A nanobody against a SnoaL-like protein

The surface this nanobody covers is largely helical, with hydrophobic side chains set among acidic and basic ones and with loops at its edges. It belongs to the target, a SnoaL-like domain-containing protein from Rhodobacterales. All structures here are computed, and every outcome rests on a prediction about the interface, not on a measured affinity.

Target sequence: MVQLIATQGVLMEGLVEIGRSFVQAMRERRGIASVDEMYAENAQSIEAVVPPVRQFRVTKGREAIKGKREDWLATHELQELDVDGPYVHPPNRFGVRFRAEVTQKATGERMTLREIAIYSVSEGKIVLEEFFMLPK

Starting nanobody: QVKLEESGGGLVQAGGSLRLSCAASGSIDSIFLMGWFRQAPGKEREFVADINVRRGKTYYADSVKGRFTIYRDNYKNTVYLQMNSLKPEDTAVYYCNARIYDTGEKYWGQGTQVTVSS

Predicted complex (target, then binder):
Amino acid sequence: MVQLIATQGVLMEGLVEIGRSFVQAMRERRGIASVDEMYAENAQSIEAVVPPVRQFRVTKGREAIKGKREDWLATHELQELDVDGPYVHPPNRFGVRFRAEVTQKATGERMTLREIAIYSVSEGKIVLEEFFMLPK
Amino acid sequence: QVKLEESGGGLVQAGGSLRLSCAASGSIDSIFLMGWFRQAPGKEREFVADINVRRGKTYYADSVKGRFTIYRDNYKNTVYLQMNSLKPEDTAVYYCNARIYDTGEKYWGQGTQVTVSS
């Protein structure tokens, strides 16, 4: 019991540190470099896609997640980014809220994107990210 | 720490073609994205085309899709923009752009003028 309680305290401190480091990296616009630093090789990314047909876009692997970040920067001009978090949920999750002012490069259209992301941590690395579009 | 040199601009009649080149030097290993933006007088700078120099994927503005082709050399330090079926509205200063992996920082060339006469 005492050893389990102390172990959870150490895991909580590590989770907070990982969440804070992640938020700082996003605020510093290091969204691609942080994937190499903070993600497990076999990490997965899940994006919920809202109807007409409910489906999830799954990206498997750290290198593929990096490619997704590169694709996003290739398709969007980022004007502003607000990163709010971490919202820690023991034993191994933290949430982050994003608000981005962007221009879609192909069309020149400007928009505000609002998302919440949930990150799952294992052995000190992010193993899962899940993105949810927020309503205005 | 990244330097970009554009070339290939000029005057061309509508319907004609030009090829722009952009050579990167300096800390080029950190570059993941190279491409082109353009700015006509009195307008905001607008995106034209990008290529991911590590993975080869290409991206185009809707206004140039099908007419312009971006591609890279085998060493990924030079990109080309083949511009076909040019229109007077393509007249602008074309700027090469590179983005680096570590910080997402952008580097810009000095620009090269493209003028399309009717």
């Amino acid at each position: 019991m005492v050893q389990l309680i102390a172990t959870q305290g150490v895991l909580m401190e590590g989770l907070v540190e990982i969440g804070r480091s992640f938020v700082q990296a996003m605020r510093e616009r290091r969204g691609i470099a942080s994937v190499d630093e903070m993600y497990a090789e076999n990490a997965q990314s899940i994006e919920a896609v809202v109807p007409p047909v409910r489906q999830f876009r799954v990206t498997k692997g750290r290198e593929a997640i990096k490619g997704k970040r590169e694709d996003w920067l290739a398709t969007h001009e980022l004007q502003e980014l607000d990163v709010d978090g971490p919202y820690v949920h023991p034993p191994n999750r933290f949430g982050v809220r994003f608000r981005a002012e962007v221009t879609q490069k192909a069309t020149g259209e400007r928009m505000t994107l609002r998302e919440i992301a949930i990150y799952s941590v294992s052995e000190g690395k992010i193993v899962l990210e899940e993105f949810f579009m927020l309503p205005k | 720490q990244v330097k970009l040199e554009e070339s290939g601009g000029g005057l061309v009649q509508a319907g004609g073609s030009l090829r722009l080149s952009c050579a990167a030097s300096g800390s080029i290993d950190s570059i993941f994205l190279m491409g082109w933006f353009r700015q006509a007088p009195g307008k905001e700078r607008e995106f034209v085309a990008d290529i991911n120099v590590r993975r080869g994927k290409t991206y185009y503005a809707d206004s140039v899709k099908g007419r312009f082709t971006i591609y890279r050399d085998n060493y990924k330090n030079t990109v080309y923009l083949q511009m076909n079926s040019l229109k007077p509205e393509d007249t602008a200063v074309y700027y090469c752009n590179a983005r680096i992996y570590d910080t997402g920082e952008k580097y810009w060339g000095q620009g090269t003028q493209v003028t399309v006469s009717s």

Numbering runs sequentially along each chain and follows no antibody scheme. Each round mutates the nanobody and compares the variant with the reference, the best design so far. CDR1, CDR2 and CDR3 are the nanobody's binding loops.

With aspartate in place of Asn52, tyrosine in place of Arg54 and glutamine in place of Gly104, is predicted binding stronger or weaker? Much weaker. In the reference, CDR2 holds the target's Glu70 through a hydrogen bond from Asn52 and a salt bridge from Arg54, while Gly104 in CDR3 grazes the target's Arg29. The variant has no reliable pose. Adding an acid and removing a base beside Glu70 could be responsible, but the mutations are not separated here.

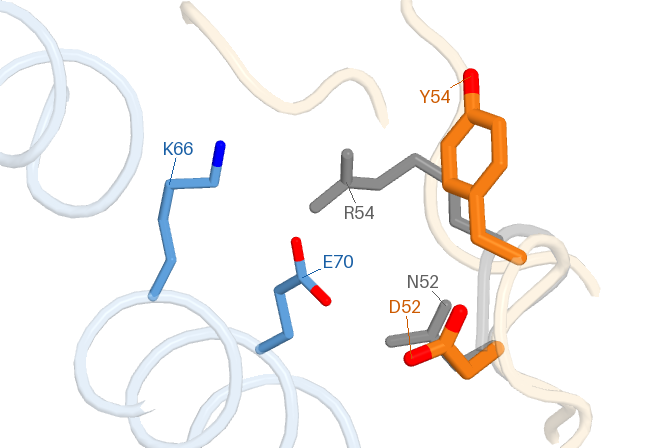
Tyrosine at 54 and aspartate at 52 are overlaid on the earlier pose near the target's Lys66 and Glu70, with old side chains gray, new ones orange and target residues blue. Throughout, dashed lines are the polar contacts of just the one model drawn; the discussion ignores those that don't recur across predictions.

Is the target expected to be bound less tightly with only tyrosine in place of Arg54? Yes, far less tightly. No dependable pose emerges. Arg54 lies near the target's like-charged Lys66, but its salt bridge to Glu70, which neutral tyrosine cannot make, seems to outweigh that drawback.

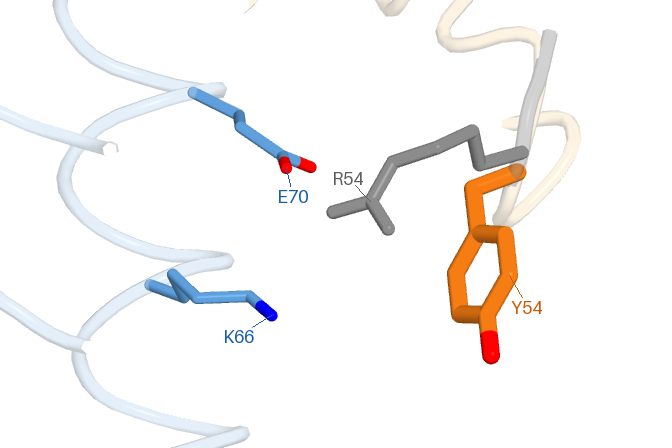
Tyrosine at 54 is overlaid on the earlier pose near the target's Lys66 and Glu70.

Which is predicted to bind more strongly, the reference or a variant with valine in place of both Arg99 and Tyr101 and histidine in place of Thr103? The reference, by a wide margin. Among these CDR3 residues, Tyr101 does the most, resting against the target's Ile32 and Lys66 and hydrogen-bonding to its Asp36; the others only brush the target. Valine lacks tyrosine's reach and hydroxyl, though any of the mutations could underlie the uncertain pose.

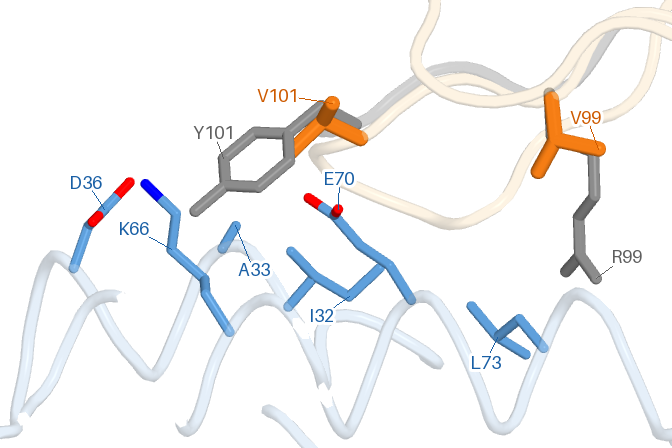
Valines at 99 and 101 are overlaid on the earlier pose near the target's Ile32, Asp36, Lys66 and Leu73.

Does glycine in place of Asn52 make modelled binding stronger or weaker? Neither; it is about equal. The hydrogen bond to the target's Glu70 disappears, and the nanobody adopts a different pose, with Gly52 just reaching the target's Glu13. The tie therefore says little about whether the original pose can spare Asn52, and the starting design remains the reference.

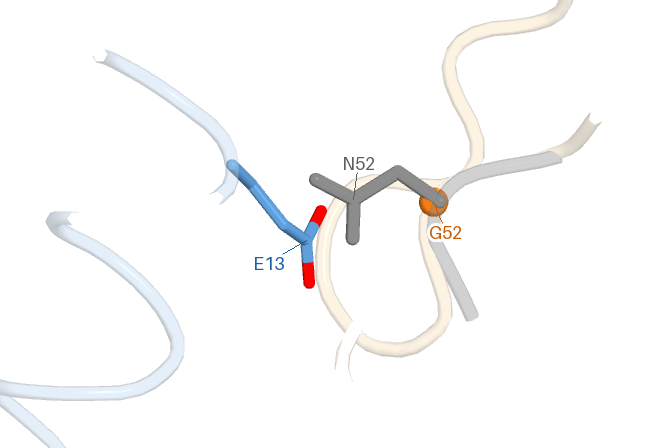
Glycine at 52 is shown with the target's Glu13, the old binder being laid onto the new pose.

Does the predicted grip loosen with tryptophan in place of Leu33, glutamine in place of Arg99 and leucine in place of Tyr101? Yes, greatly. Leu33 in CDR1 normally sits against the target's Ala74, where a bulky indole may not fit, and leucine at 101 cannot hydrogen-bond to the target's Asp36. Without a trustworthy pose, both explanations remain guesses.

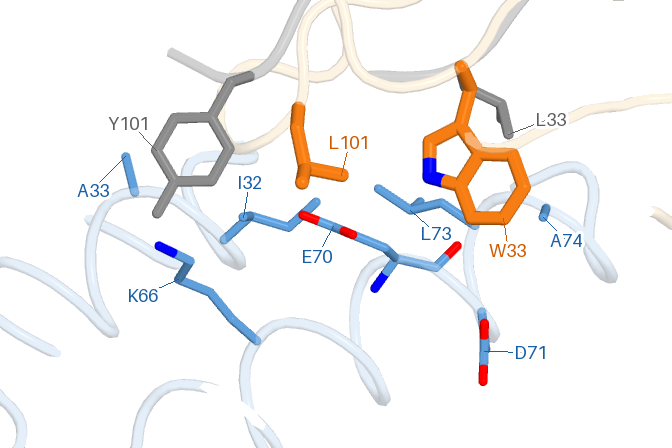
Leucine at 101 and tryptophan at 33 are overlaid on the earlier pose near the target's Ile32, Lys66 and Ala74.

How does tryptophan in place of Tyr101 rank against the reference in predicted binding? They look equivalent. Tryptophan keeps the contact with the target's Ile32 and adds Ala33, while giving up Lys66 and the hydrogen bond to Asp36. That bond appears dispensable, perhaps offset by the new packing. The mutation is not kept.

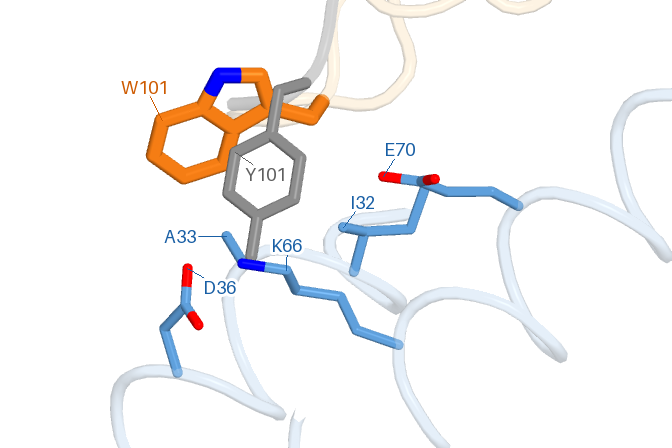
Tryptophan at 101 is shown with the target's Ile32, Ala33, Asp36 and Lys66.

Is computed binding stronger or weaker with isoleucine in place of Phe32, valine in place of Tyr59 and glutamine in place of Tyr101? Far weaker. In the reference, Phe32 in CDR1 spans the target's Ile32, Glu70 and Leu73, and Tyr59 in CDR2 covers its Asp71, Ala74 and Thr75, hydrogen-bonding to Asp71. Removing these rings along with Tyr101 plausibly strips away too much packing, and no convincing pose remains.

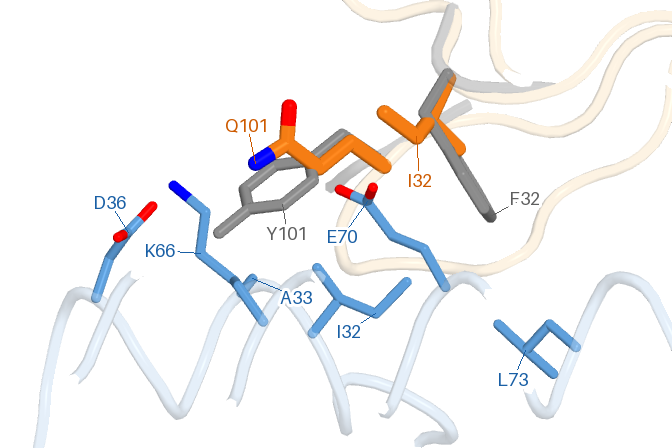
Glutamine at 101 and isoleucine at 32 are overlaid on the earlier pose near the target's Ile32, Asp36, Glu70 and Leu73.

Is the target predicted to be held less tightly with glutamate in place of Leu33, phenylalanine in place of Tyr101 and arginine in place of Gly104? Yes, much less tightly. The pose becomes unreliable. Phenylalanine keeps the ring at 101, so suspicion falls more on the new charges: an acid where leucine meets the target's nonpolar Ala74, and a base near its Arg29.

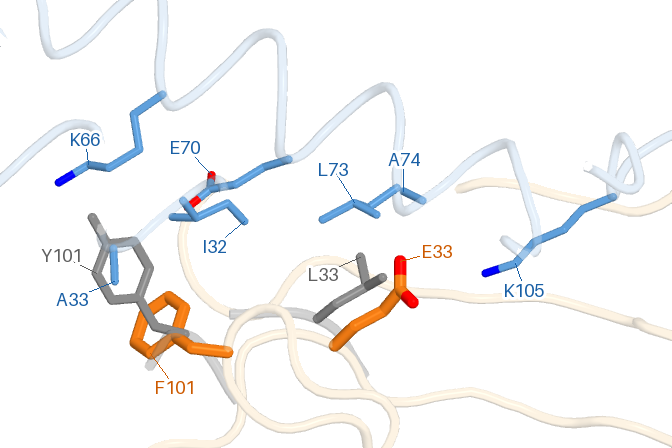
Phenylalanine at 101 and glutamate at 33 are shown with the target's Ile32, Lys66 and Ala74.

Which should bind more strongly in the model, the reference or a variant with tyrosine in place of Asn52, lysine in place of Arg99 and aspartate in place of Tyr101? The reference, by far. The variant cannot be placed with confidence. Tyrosine may crowd the spot where Asn52 meets the target's Glu70, and aspartate at 101 could be repelled by its Asp36.

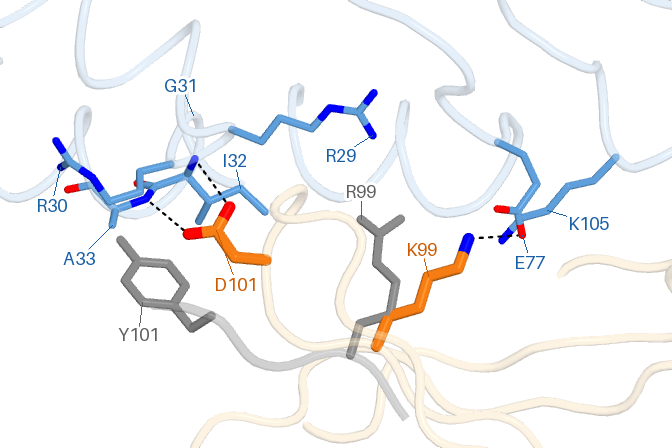
Aspartate at 101 and lysine at 99 are shown with the target's Arg29, Arg30, Ile32 and Glu77.

With leucine in place of Phe32, valine in place of Arg99 and tryptophan in place of Tyr101, is expected binding stronger or weaker? Weaker. Leu32 still meets the target's Glu70 and Leu73 but misses its Ile32, and Val99 loses arginine's faint touch on Leu73. New contacts, from the nanobody's Phe37 to the target's Glu77 and from its Asp102 to the target's Ala33, do not compensate. Since Trp101 alone is neutral, the cost probably lies at 32, 99 or both.

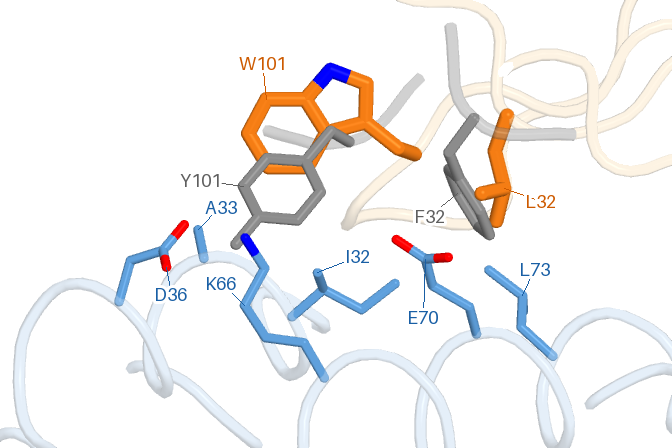
Tryptophan at 101 and leucine at 32 are shown with the target's Ile32, Ala33, Glu70 and Leu73.

Will the target be bound less tightly, by prediction, with glutamate in place of Gly104? No, more tightly. Where glycine only skims the target's Arg29, glutamate lies against Arg29, Ile32 and Leu73, hydrogen-bonds to the backbone of Gly31 and Ile32, and forms a salt bridge with Arg69. Backbone amides and nearby arginines suit a carboxylate, which likely explains the gain even though the nanobody's Tyr101 loses touch with the target's Lys66. This variant becomes the reference, so Glu104 carries forward.

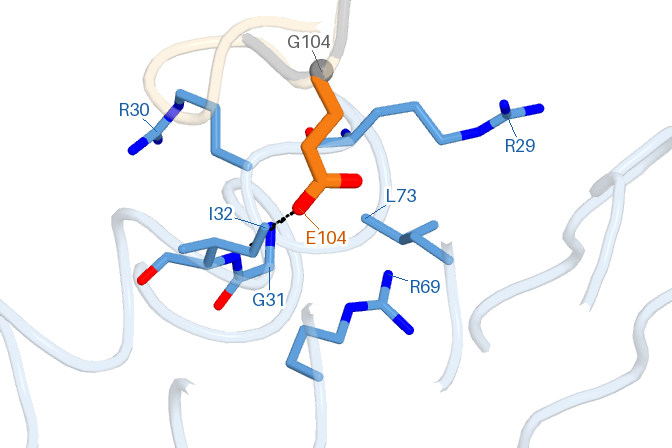
Glutamate at 104 is shown with the target's Arg29, Gly31, Ile32, Arg69 and Leu73.

Where does predicted binding rank with arginine in place of Asn52, glutamate in place of Asp102 and arginine in place of Lys106? Below the reference. Arg52 exchanges a hydrogen bond for salt bridges to the target's Glu70 and Asp71, but the nanobody's Arg54 and Arg55 both lose theirs to Glu70, suggesting competition for one acid. In CDR3, Glu102 makes the same faint contacts as aspartate, and Arg106 keeps the bridge to the target's Glu77 while nearing its like-charged Lys105.

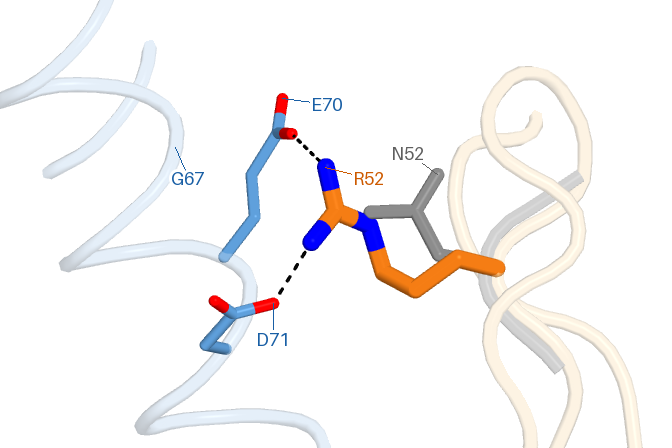
Arginine at 52 is shown with the target's Gly67, Glu70 and Asp71.

With just arginine in place of Asn52, is modelled binding stronger or weaker? Much weaker. Asparagine's hydrogen bond to the target's Glu70 is given up, and no firm pose results. Another long cation may overcrowd CDR2, although the contacts do not explain why it fares worse alone than with the previous round's other mutations.

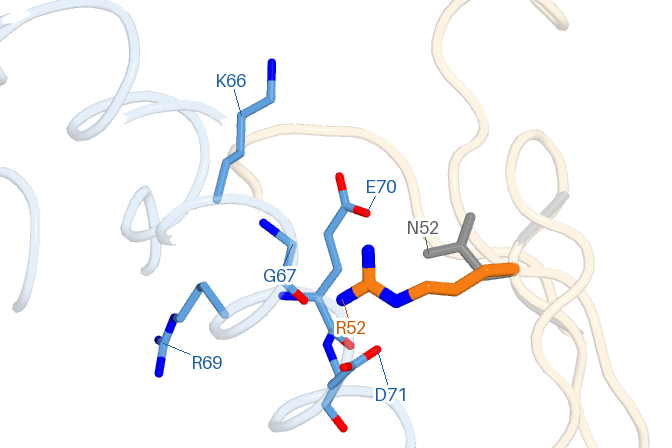
Arginine at 52 is overlaid on the earlier pose near the target's Lys66, Glu70 and Asp71.

Is a looser hold predicted with proline in place of Leu33, alanine in place of Tyr59 and threonine in place of Arg99? Yes, far looser. Leu33 and Tyr59 both lean on the target's Ala74, and alanine cannot replace tyrosine's hydrogen bond to its Asp71. Proline may also distort CDR1. Removing Arg99's positive charge from beside the target's Lys105 does not save the pose.

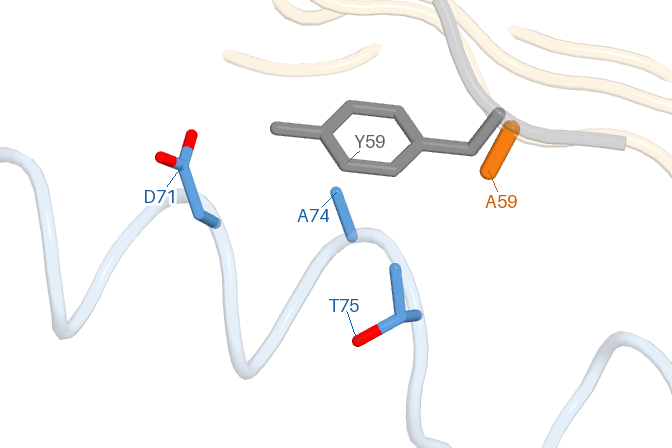
Alanine at 59 is shown with the target's Asp71, Ala74 and Thr75.

Which is computed to bind more strongly, the reference or the variant with glycine in place of Glu105? The reference, by a long way. The variant has no credible pose, yet the nanobody's Glu105 makes no lasting contact with the target, so contacts offer no explanation. Glycine may make CDR3 too flexible next to Glu104.

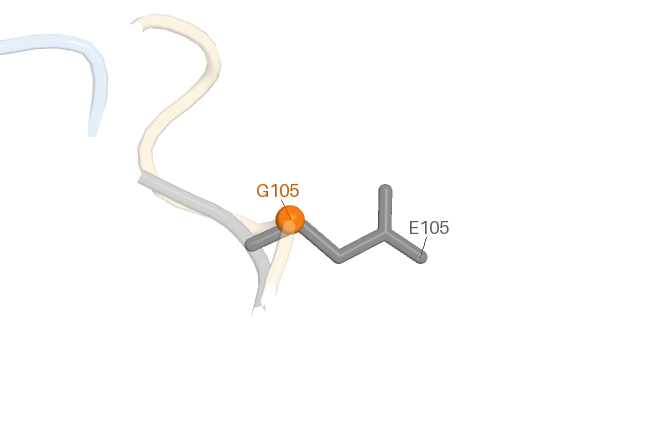
Glycine at 105 is overlaid on the earlier pose, with no target residue close enough to be drawn.

Is predicted binding stronger or weaker with glycine in place of Phe32, isoleucine in place of Leu33 and arginine in place of Lys106? Far weaker. The pose is again uncertain. Arginine at 106 has already proved able to reach the target's Glu77, so CDR1 is the likelier cause: glycine removes the ring that covers the target's Ile32 and Leu73, and isoleucine alters the shape facing its Ala74.

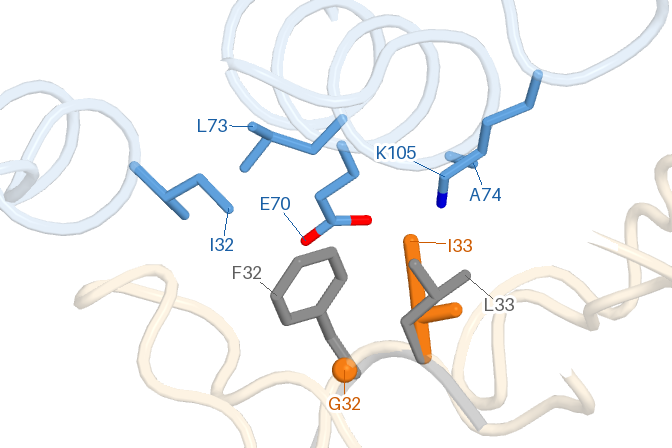
Glycine at 32 and isoleucine at 33 are overlaid on the earlier pose near the target's Ile32, Leu73 and Ala74.

Should the target be bound less tightly in the model with serine in place of Tyr101, glutamate in place of Asp102 and arginine in place of Lys106? No, more tightly. Serine trades tyrosine's packing on the target's Ile32 for light contact with Ile32, Ala33 and Glu70. Glu102 still grazes the target's Arg30 and Ala33, and Arg106 bridges to its Glu77. Arg106 approaches the target's Lys105 as the nanobody's Arg99 leaves it. These contacts do not clearly explain the gain, and no single mutation can claim it. All three are kept.

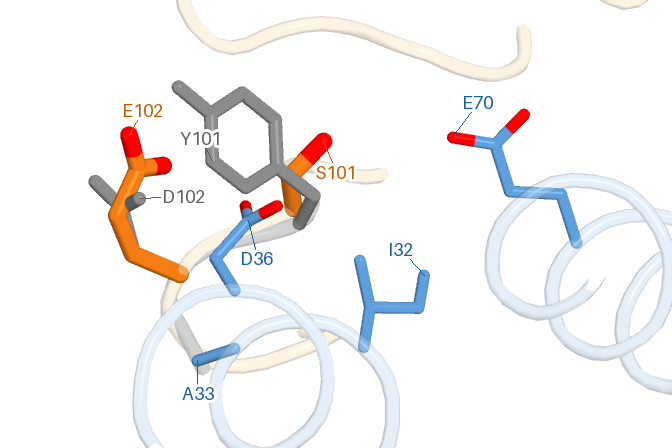
Serine at 101 and glutamate at 102 are shown with the target's Ile32, Ala33, Asp36 and Glu70.

This variant, carrying Ser101, Glu102, Glu104 and Arg106, is the best overall. Its interface is confidently modelled, and it is predicted to bind far more strongly than the starting design.

Final nanobody: QVKLEESGGGLVQAGGSLRLSCAASGSIDSIFLMGWFRQAPGKEREFVADINVRRGKTYYADSVKGRFTIYRDNYKNTVYLQMNSLKPEDTAVYYCNARISETEERYWGQGTQVTVSS

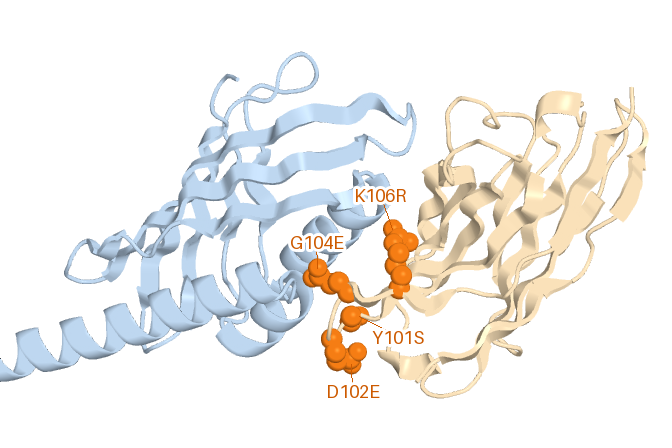
The final complex shows the target in pale blue, the binder in pale orange and side chains that differ from the start as orange spheres.

The predictions favor a binder that meets the target's acidic helix with well-spaced donors and cations: Asn52, Arg54 and Arg55 for Glu70, with Arg55 also reaching Glu63, and Lys57 and Tyr59 for Asp71. Alongside them, the nanobody's Phe32, Leu33 and Tyr59 supply hydrophobic cover for the target's Ile32, Leu73 and Ala74, though these positions are only ever mutated in combination. At the edge, a base at 106 pairs with the target's Glu77, the nanobody's Phe47 and Asp50 engage the target's Lys105, and its Asp62 meets the target's Ala106.

The clearest predicted gain comes from glutamate at 104, whose hydrogen bonds to the backbone of the target's Gly31 and Ile32 persist in the final design, although the bridge to Arg69 does not. With that glutamate present, position 101 need not be aromatic. The predictions argue against tyrosine at 54, arginine at 52 and glycine at 105, and more tentatively against shrinking the rings at 32 and 59.